Interviewer: The target is a DUF5626 family protein from Lentilactobacillus parakefiri: MIYRVSKHGIGWSCSYKVQVKNNHISNVYDLKSNTAVGSLQESTLKKISGKKAKWTGVIKIGVVSLKVSCTTLLKEHRIFIK

The starting binder is a nanobody: QVQLVESGGGLVQAGGSLRLSCGASGTIADLLRMGWYRQASGKQRELVASIAEEDSPKYADSVKGRFTISRDNAKNTVYLQMNSLKPEDTAVYYCKARELKLGILDDYWGQGTQVTVSS

Structure prediction before any mutation:
Amino acid sequence: MIYRVSKHGIGWSCSYKVQVKNNHISNVYDLKSNTAVGSLQESTLKKISGKKAKWTGVIKIGVVSLKVSCTTLLKEHRIFIK
Amino acid sequence: QVQLVESGGGLVQAGGSLRLSCGASGTIADLLRMGWYRQASGKQRELVASIAEEDSPKYADSVKGRFTISRDNAKNTVYLQMNSLKPEDTAVYYCKARELKLGILDDYWGQGTQVTVSS
């Protein structure tokens, strides 16, 4: 089963695909991200475990940088986005 | 400020192994990424391996399968396990860390540690 998960914040968005096999995350891929202002300095998509994946980004706006993230949790065959 | 101190370099025969360590000290906030670069004599400094704080490693093609980067966030320390060493791995190895502190990104470098692989 393949899901596309997404998260939107003020001035940014991300989405990625999560492959689930046997009630476990088997792969995360196809990251797409956008920033309305500033520039993306860091971008890391990682399967943390069979139940968790996370994207972390760092966006620089002028001289200030902000850490943003999108976390996927798999609980009892359901996907939750944080 | 962050200070980086490398250790574990030395002379080793081809096919051997070394483990590099780099500890970060000082006033430390969020070390987003730590990694290893190397510079052979007469060449440009190149990325060897880097790792984000969520344990997301990246490797240069020339070291994939032979080198392993790892990170202990509690100790602010990054490690490079170097196996199956070749003479072409001879270089000064530099630790790098990227820190996010109060909204400011800064990069820090260590002084380097020499790795020499003899045939």

Where do they meet?

Designer: Mostly along the target's strands. Numbering each chain sequentially, binder D30 and E53 form salt bridges with target K67, binder R33 and R98 with target E42, and binder E54 with target K54. Binder G103 pairs backbones with target S65. All structures and binding changes here are computed predictions, not measurements. The best design so far serves as the template for each mutant.

Interviewer: Before I order L32Y, does it hurt binding?

Designer: Yes, predicted binding suffers. In CDR1, L32 rests against target V58 and K67. The mutant cannot be placed reliably, perhaps because tyrosine crowds that spot.

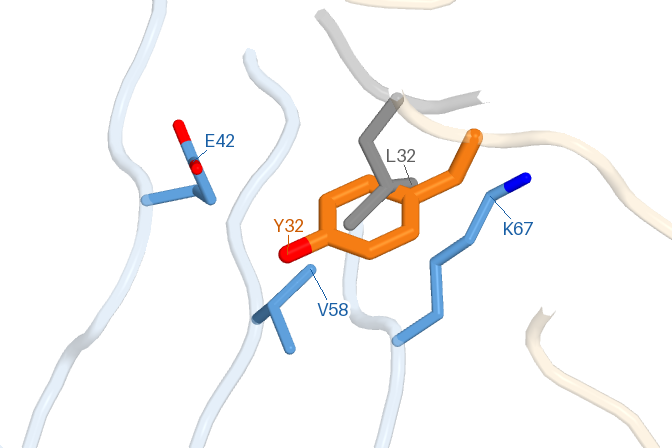
L32Y near target E42, V58 and K67, with the old side chain gray, the new one orange and target residues blue. Only one of the repeated predictions is pictured each time, with dashes for its possible hydrogen bonds; the discussion ignores those that don't recur across predictions.

Interviewer: Do S56P, R98P and L105Y give the target a stronger partner?

Designer: No, a weaker one is predicted, with an uncertain pose. Binder S56 only grazes the target, but R98 bridges to target E42 and L105 lies against target Q41. Losing that charge could matter, as could the prolines' rigidity.

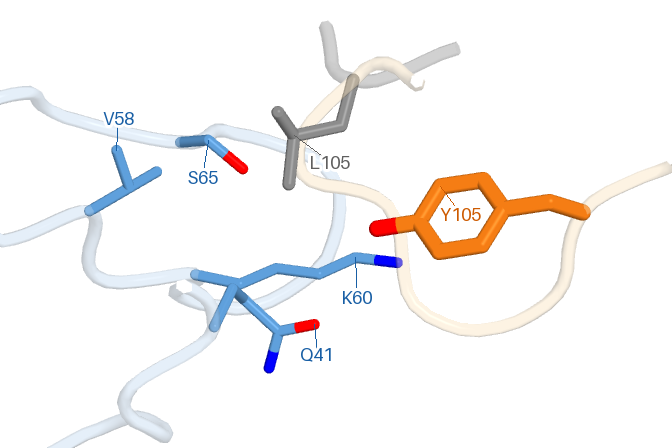
L105Y overlaid on the template's pose, with target Q41, V58, K60 and S65.

Interviewer: If we make L105T, do we lose affinity?

Designer: Yes, predicted affinity falls, and no dependable pose emerges. Small, polar threonine may be a poor substitute for this CDR3 leucine against target Q41.

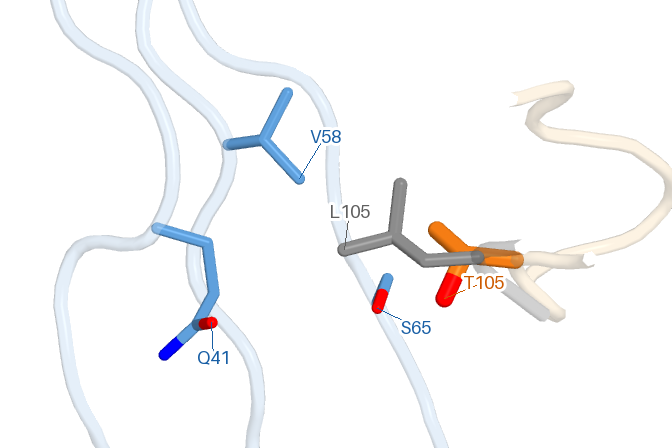
L105T with target Q41, V58 and S65.

Interviewer: Are A52P, E53Y and S56D bad news for binding?

Designer: Yes, modelled binding suffers, and the placement is unclear. In CDR2, A52 touches target T44 and E53 pairs with target K67. Tyrosine cannot keep that salt bridge, though any of the three mutations could be responsible.

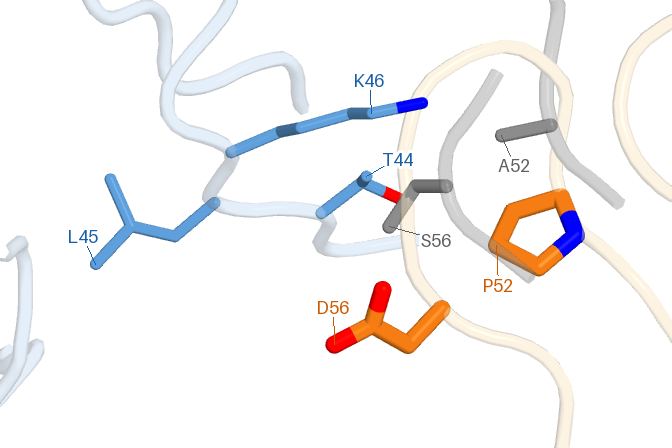
S56D and A52P with target T44, L45 and K46.

Interviewer: I only have budget for improvements. Does R33Y qualify?

Designer: It doesn't; predicted binding goes down. The new contacts are uncertain, but tyrosine lacks the positive charge that binder R33 offers target E42.

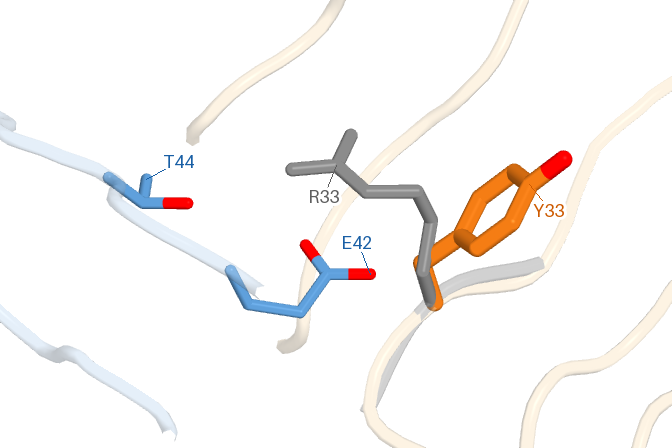
R33Y overlaid on the template's pose, with target E42 and T44.

Interviewer: Would L100Q bind more weakly than the template, or more strongly?

Designer: More weakly, by prediction. In CDR3, L100 leans on target S65. The mutant has no trustworthy pose, so a preference for nonpolar packing is only an inference.

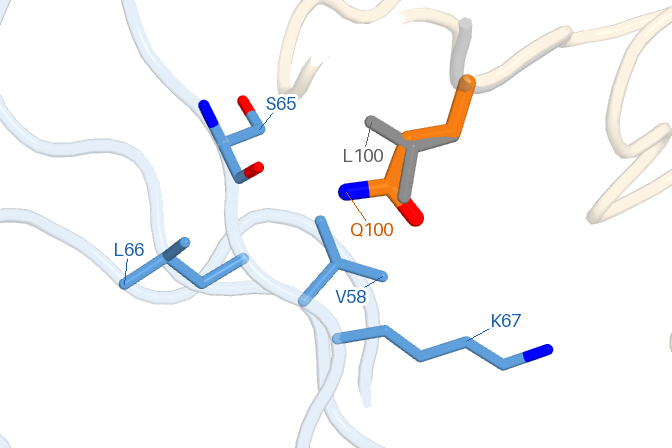
L100Q overlaid on the template's pose, with target V58, S65, L66 and K67.

Interviewer: Before I order A52F, S56N and K101R together, do they hurt?

Designer: No, they are predicted to help, and this becomes the template. Where alanine meets target T44, F52 spans E42, T44, T56 and V58, plausibly filling spare room. Binder N56 hydrogen-bonds to the backbone of target S43, while position 101 makes no steady contact either way.

The pose also shifts. Binder E53, D55 and L100 gain packing against target T56, K46 and L66, respectively. Binder L32 leaves target K67, D55 loses its backbone hydrogen bond to target K46, and R98 loses its salt bridge. This mutant alone cannot apportion the credit.

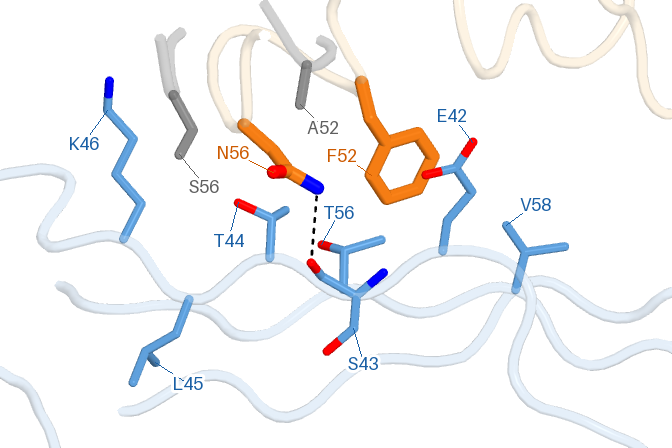
A52F and S56N with target E42 through K46, T56 and V58.

Interviewer: Does L105V give the target a stronger partner?

Designer: Yes, a stronger one is predicted, so it is carried forward. Binder L105 now sits against target S65, which valine only brushes. The contacts don't explain the gain. Valine is nonpolar, unlike the earlier threonine, but the template differs too.

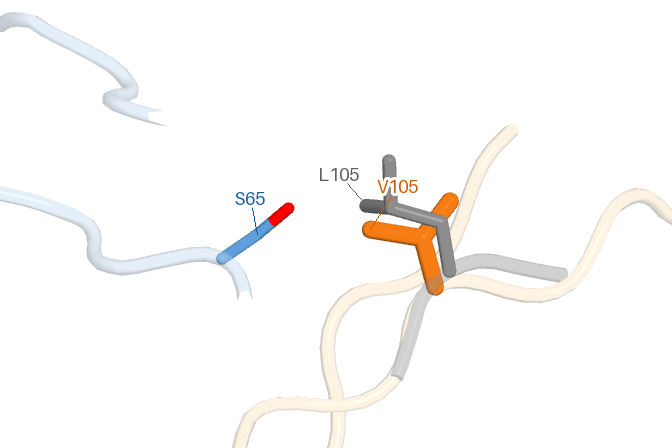
L105V with target S65.

Interviewer: If we make D30S, L32I and E53N, do we lose affinity?

Designer: Yes, predicted affinity falls sharply, leaving no reliable pose. Both acidic partners of target K67 disappear, and the side chain against target V58 changes shape. The lost charges are a plausible cause, though not an isolated one.

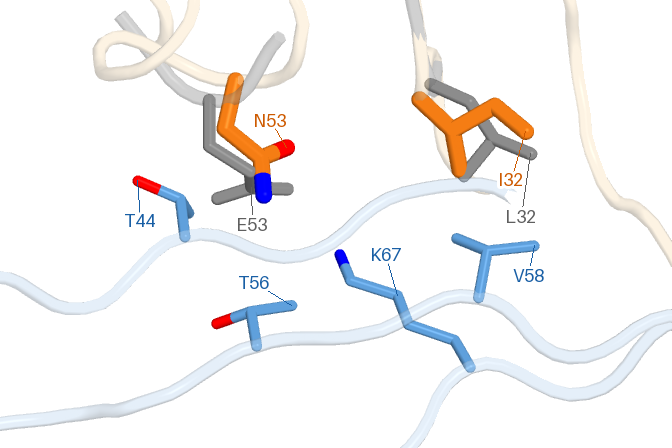
E53N and L32I overlaid on the template's pose, with target T44, T56, V58 and K67.

Interviewer: Frankly, is A29S bad news?

Designer: No, the prediction is about neutral, and the template stays. Neither side chain at this CDR1 position steadily touches the target.

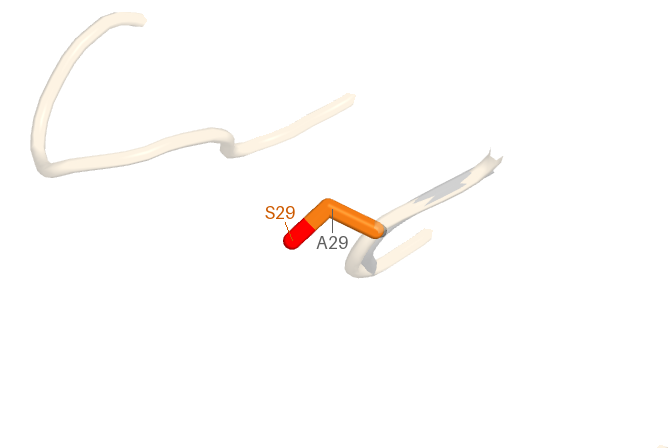
A29S, with no target residue close enough to draw.

Interviewer: Does F52A qualify for my improvements budget?

Designer: It doesn't; computed binding drops steeply. Alanine merely skims target E42 and T44. Binder E53 also loses target T56, N56 its bond to target S43, and L100 its packing against target K67. This reversion isolates the ring's value and suggests that it seats the surrounding interface.

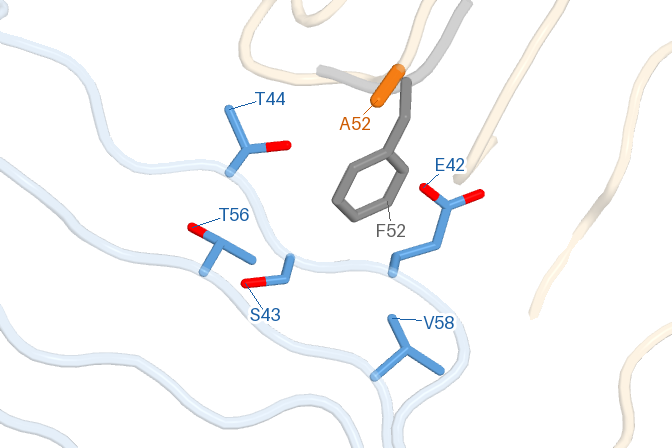
F52A with target E42, S43, T44, T56 and V58.

Interviewer: Would L100F bind more weakly or more strongly?

Designer: Far more weakly, the prediction says. Binder L100 lies along target S65, L66 and K67, and the mutant finds no convincing placement. Since glutamine also loses, leucine's shape probably matters alongside its hydrophobicity.

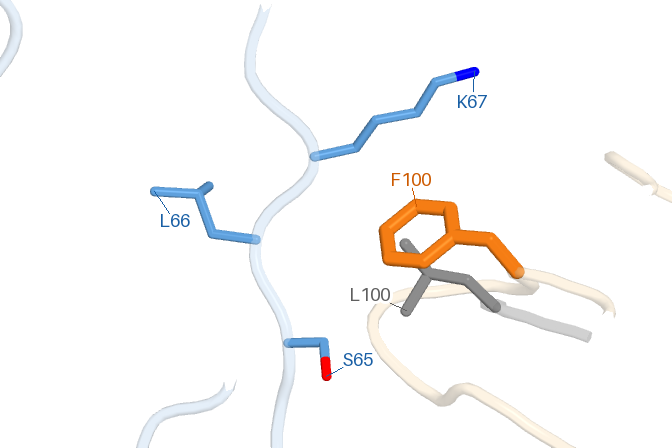
L100F with target S65, L66 and K67.

Interviewer: Before P57T goes on the order sheet, does it hurt?

Designer: No, it helps predicted binding and joins the template. Neither residue holds a target contact, but nearby binder D55 gains packing and a hydrogen bond with target T44. Removing proline may let CDR2 settle differently.

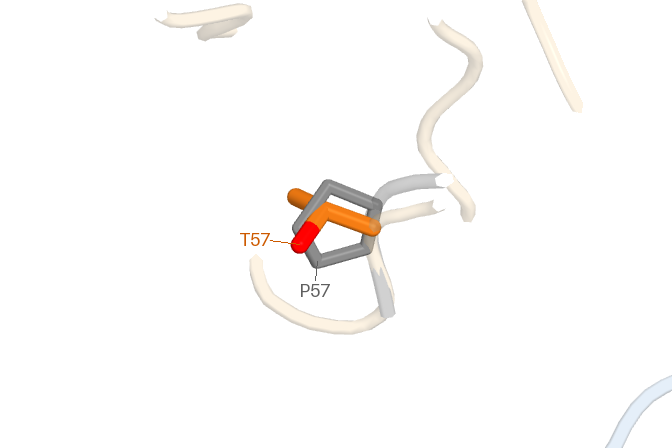
P57T, with no target residue close enough to draw.

Interviewer: Could you check whether L32V makes a stronger partner?

Designer: It makes a much weaker one, as modelled. Binder L32 reaches target V58, whereas the shorter valine hardly meets V58 or K67. Binder F52 gains contact with target S43, apparently without compensating. Together with tyrosine's result, this suggests a narrow size tolerance.

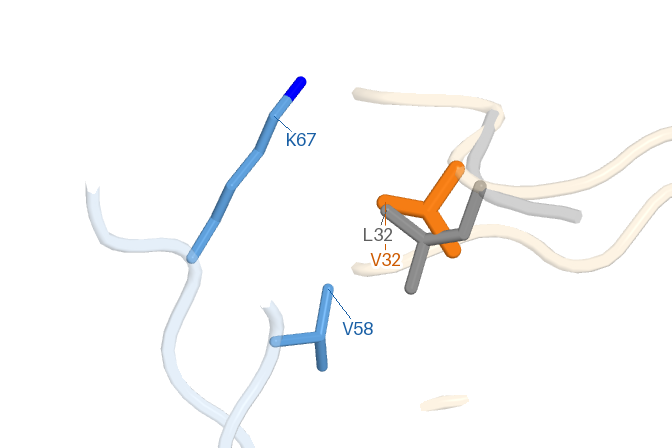
L32V with target V58 and K67.

Interviewer: If we make R33K, F52L and N56I, do we lose affinity?

Designer: Yes, expected affinity falls a long way, and the pose is unresolved. Lysine keeps the charge facing target E42 but lacks arginine's geometry, leucine lacks the broad ring, and isoleucine's side chain cannot hydrogen-bond to target S43. Each may contribute.

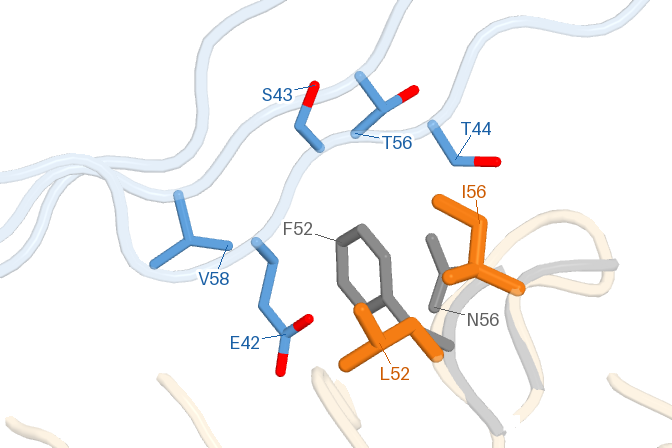
F52L and N56I overlaid on the template's pose, with target E42, S43, T44, T56 and V58.

Interviewer: Are F52G and G103H bad news?

Designer: Yes, predicted binding suffers badly. Glycine loses all of F52's contacts, and binder D30, R33 and E53 lose some packing. H103 keeps the backbone pairing with target S65, adds another hydrogen bond there and touches target V64. Binder E54 also gains contacts with target K46, I48 and K54. Given F52A, the missing ring probably outweighs these additions, leaving histidine's own effect unknown.

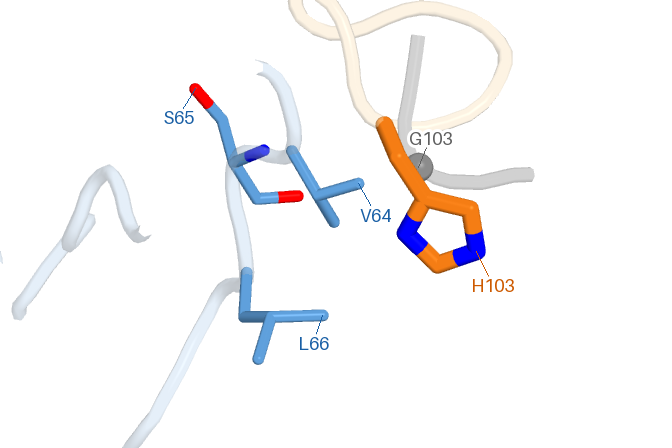
G103H with target V64, S65 and L66.

Interviewer: Does D55W with L102F earn a place in my budget?

Designer: It does; predicted binding goes up, and both are kept. W55 retains aspartate's hydrogen bond to target T44 and its packing against T44 and K46, and extends to I48. Binder N56 switches its hydrogen bond from target S43 to T44, while binder R33 and E53 lose packing against target E42 and T44, respectively. Position 102 has no steady contact before or after, so tryptophan's reach is the likelier explanation, though it isn't tested alone.

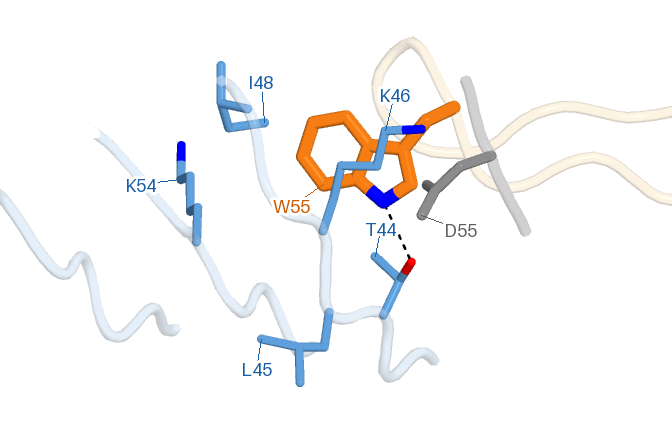
D55W with target T44, L45, K46, I48 and K54.

Interviewer: Which design is best overall?

Designer: The one carrying A52F, D55W, S56N, P57T, K101R, L102F and L105V. It has a confidently modelled interface and is predicted to bind far better than the start: QVQLVESGGGLVQAGGSLRLSCGASGTIADLLRMGWYRQASGKQRELVASIFEEWNTKYADSVKGRFTISRDNAKNTVYLQMNSLKPEDTAVYYCKARELRFGIVDDYWGQGTQVTVSS

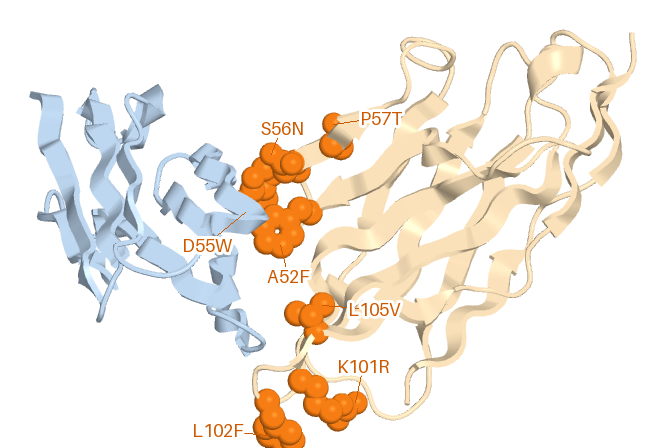
The final complex, with the target pale blue, the binder pale orange and side chains that differ from the start as orange spheres.

Interviewer: So what does this target want from a binder?

Designer: The predictions favor an aromatic ring at binder position 52, covering target E42, T44, T56 and V58. They favor leucine at 32 against target V58, and at 100 along target S65 to K67. Around that packing, acidic D30 and E53 pair with target K67, R33 pairs with target E42, and the backbone at 103 bonds to target S65. The best design also offers target T44 hydrogen bonds from W55 and N56, and benefits from threonine at 57 and valine at 105, despite their having little direct contact.

The predictions argue against shrinking binder position 52, resizing the leucine at 32, putting glutamine or phenylalanine at 100, or removing the charges at 30, 33 and 53.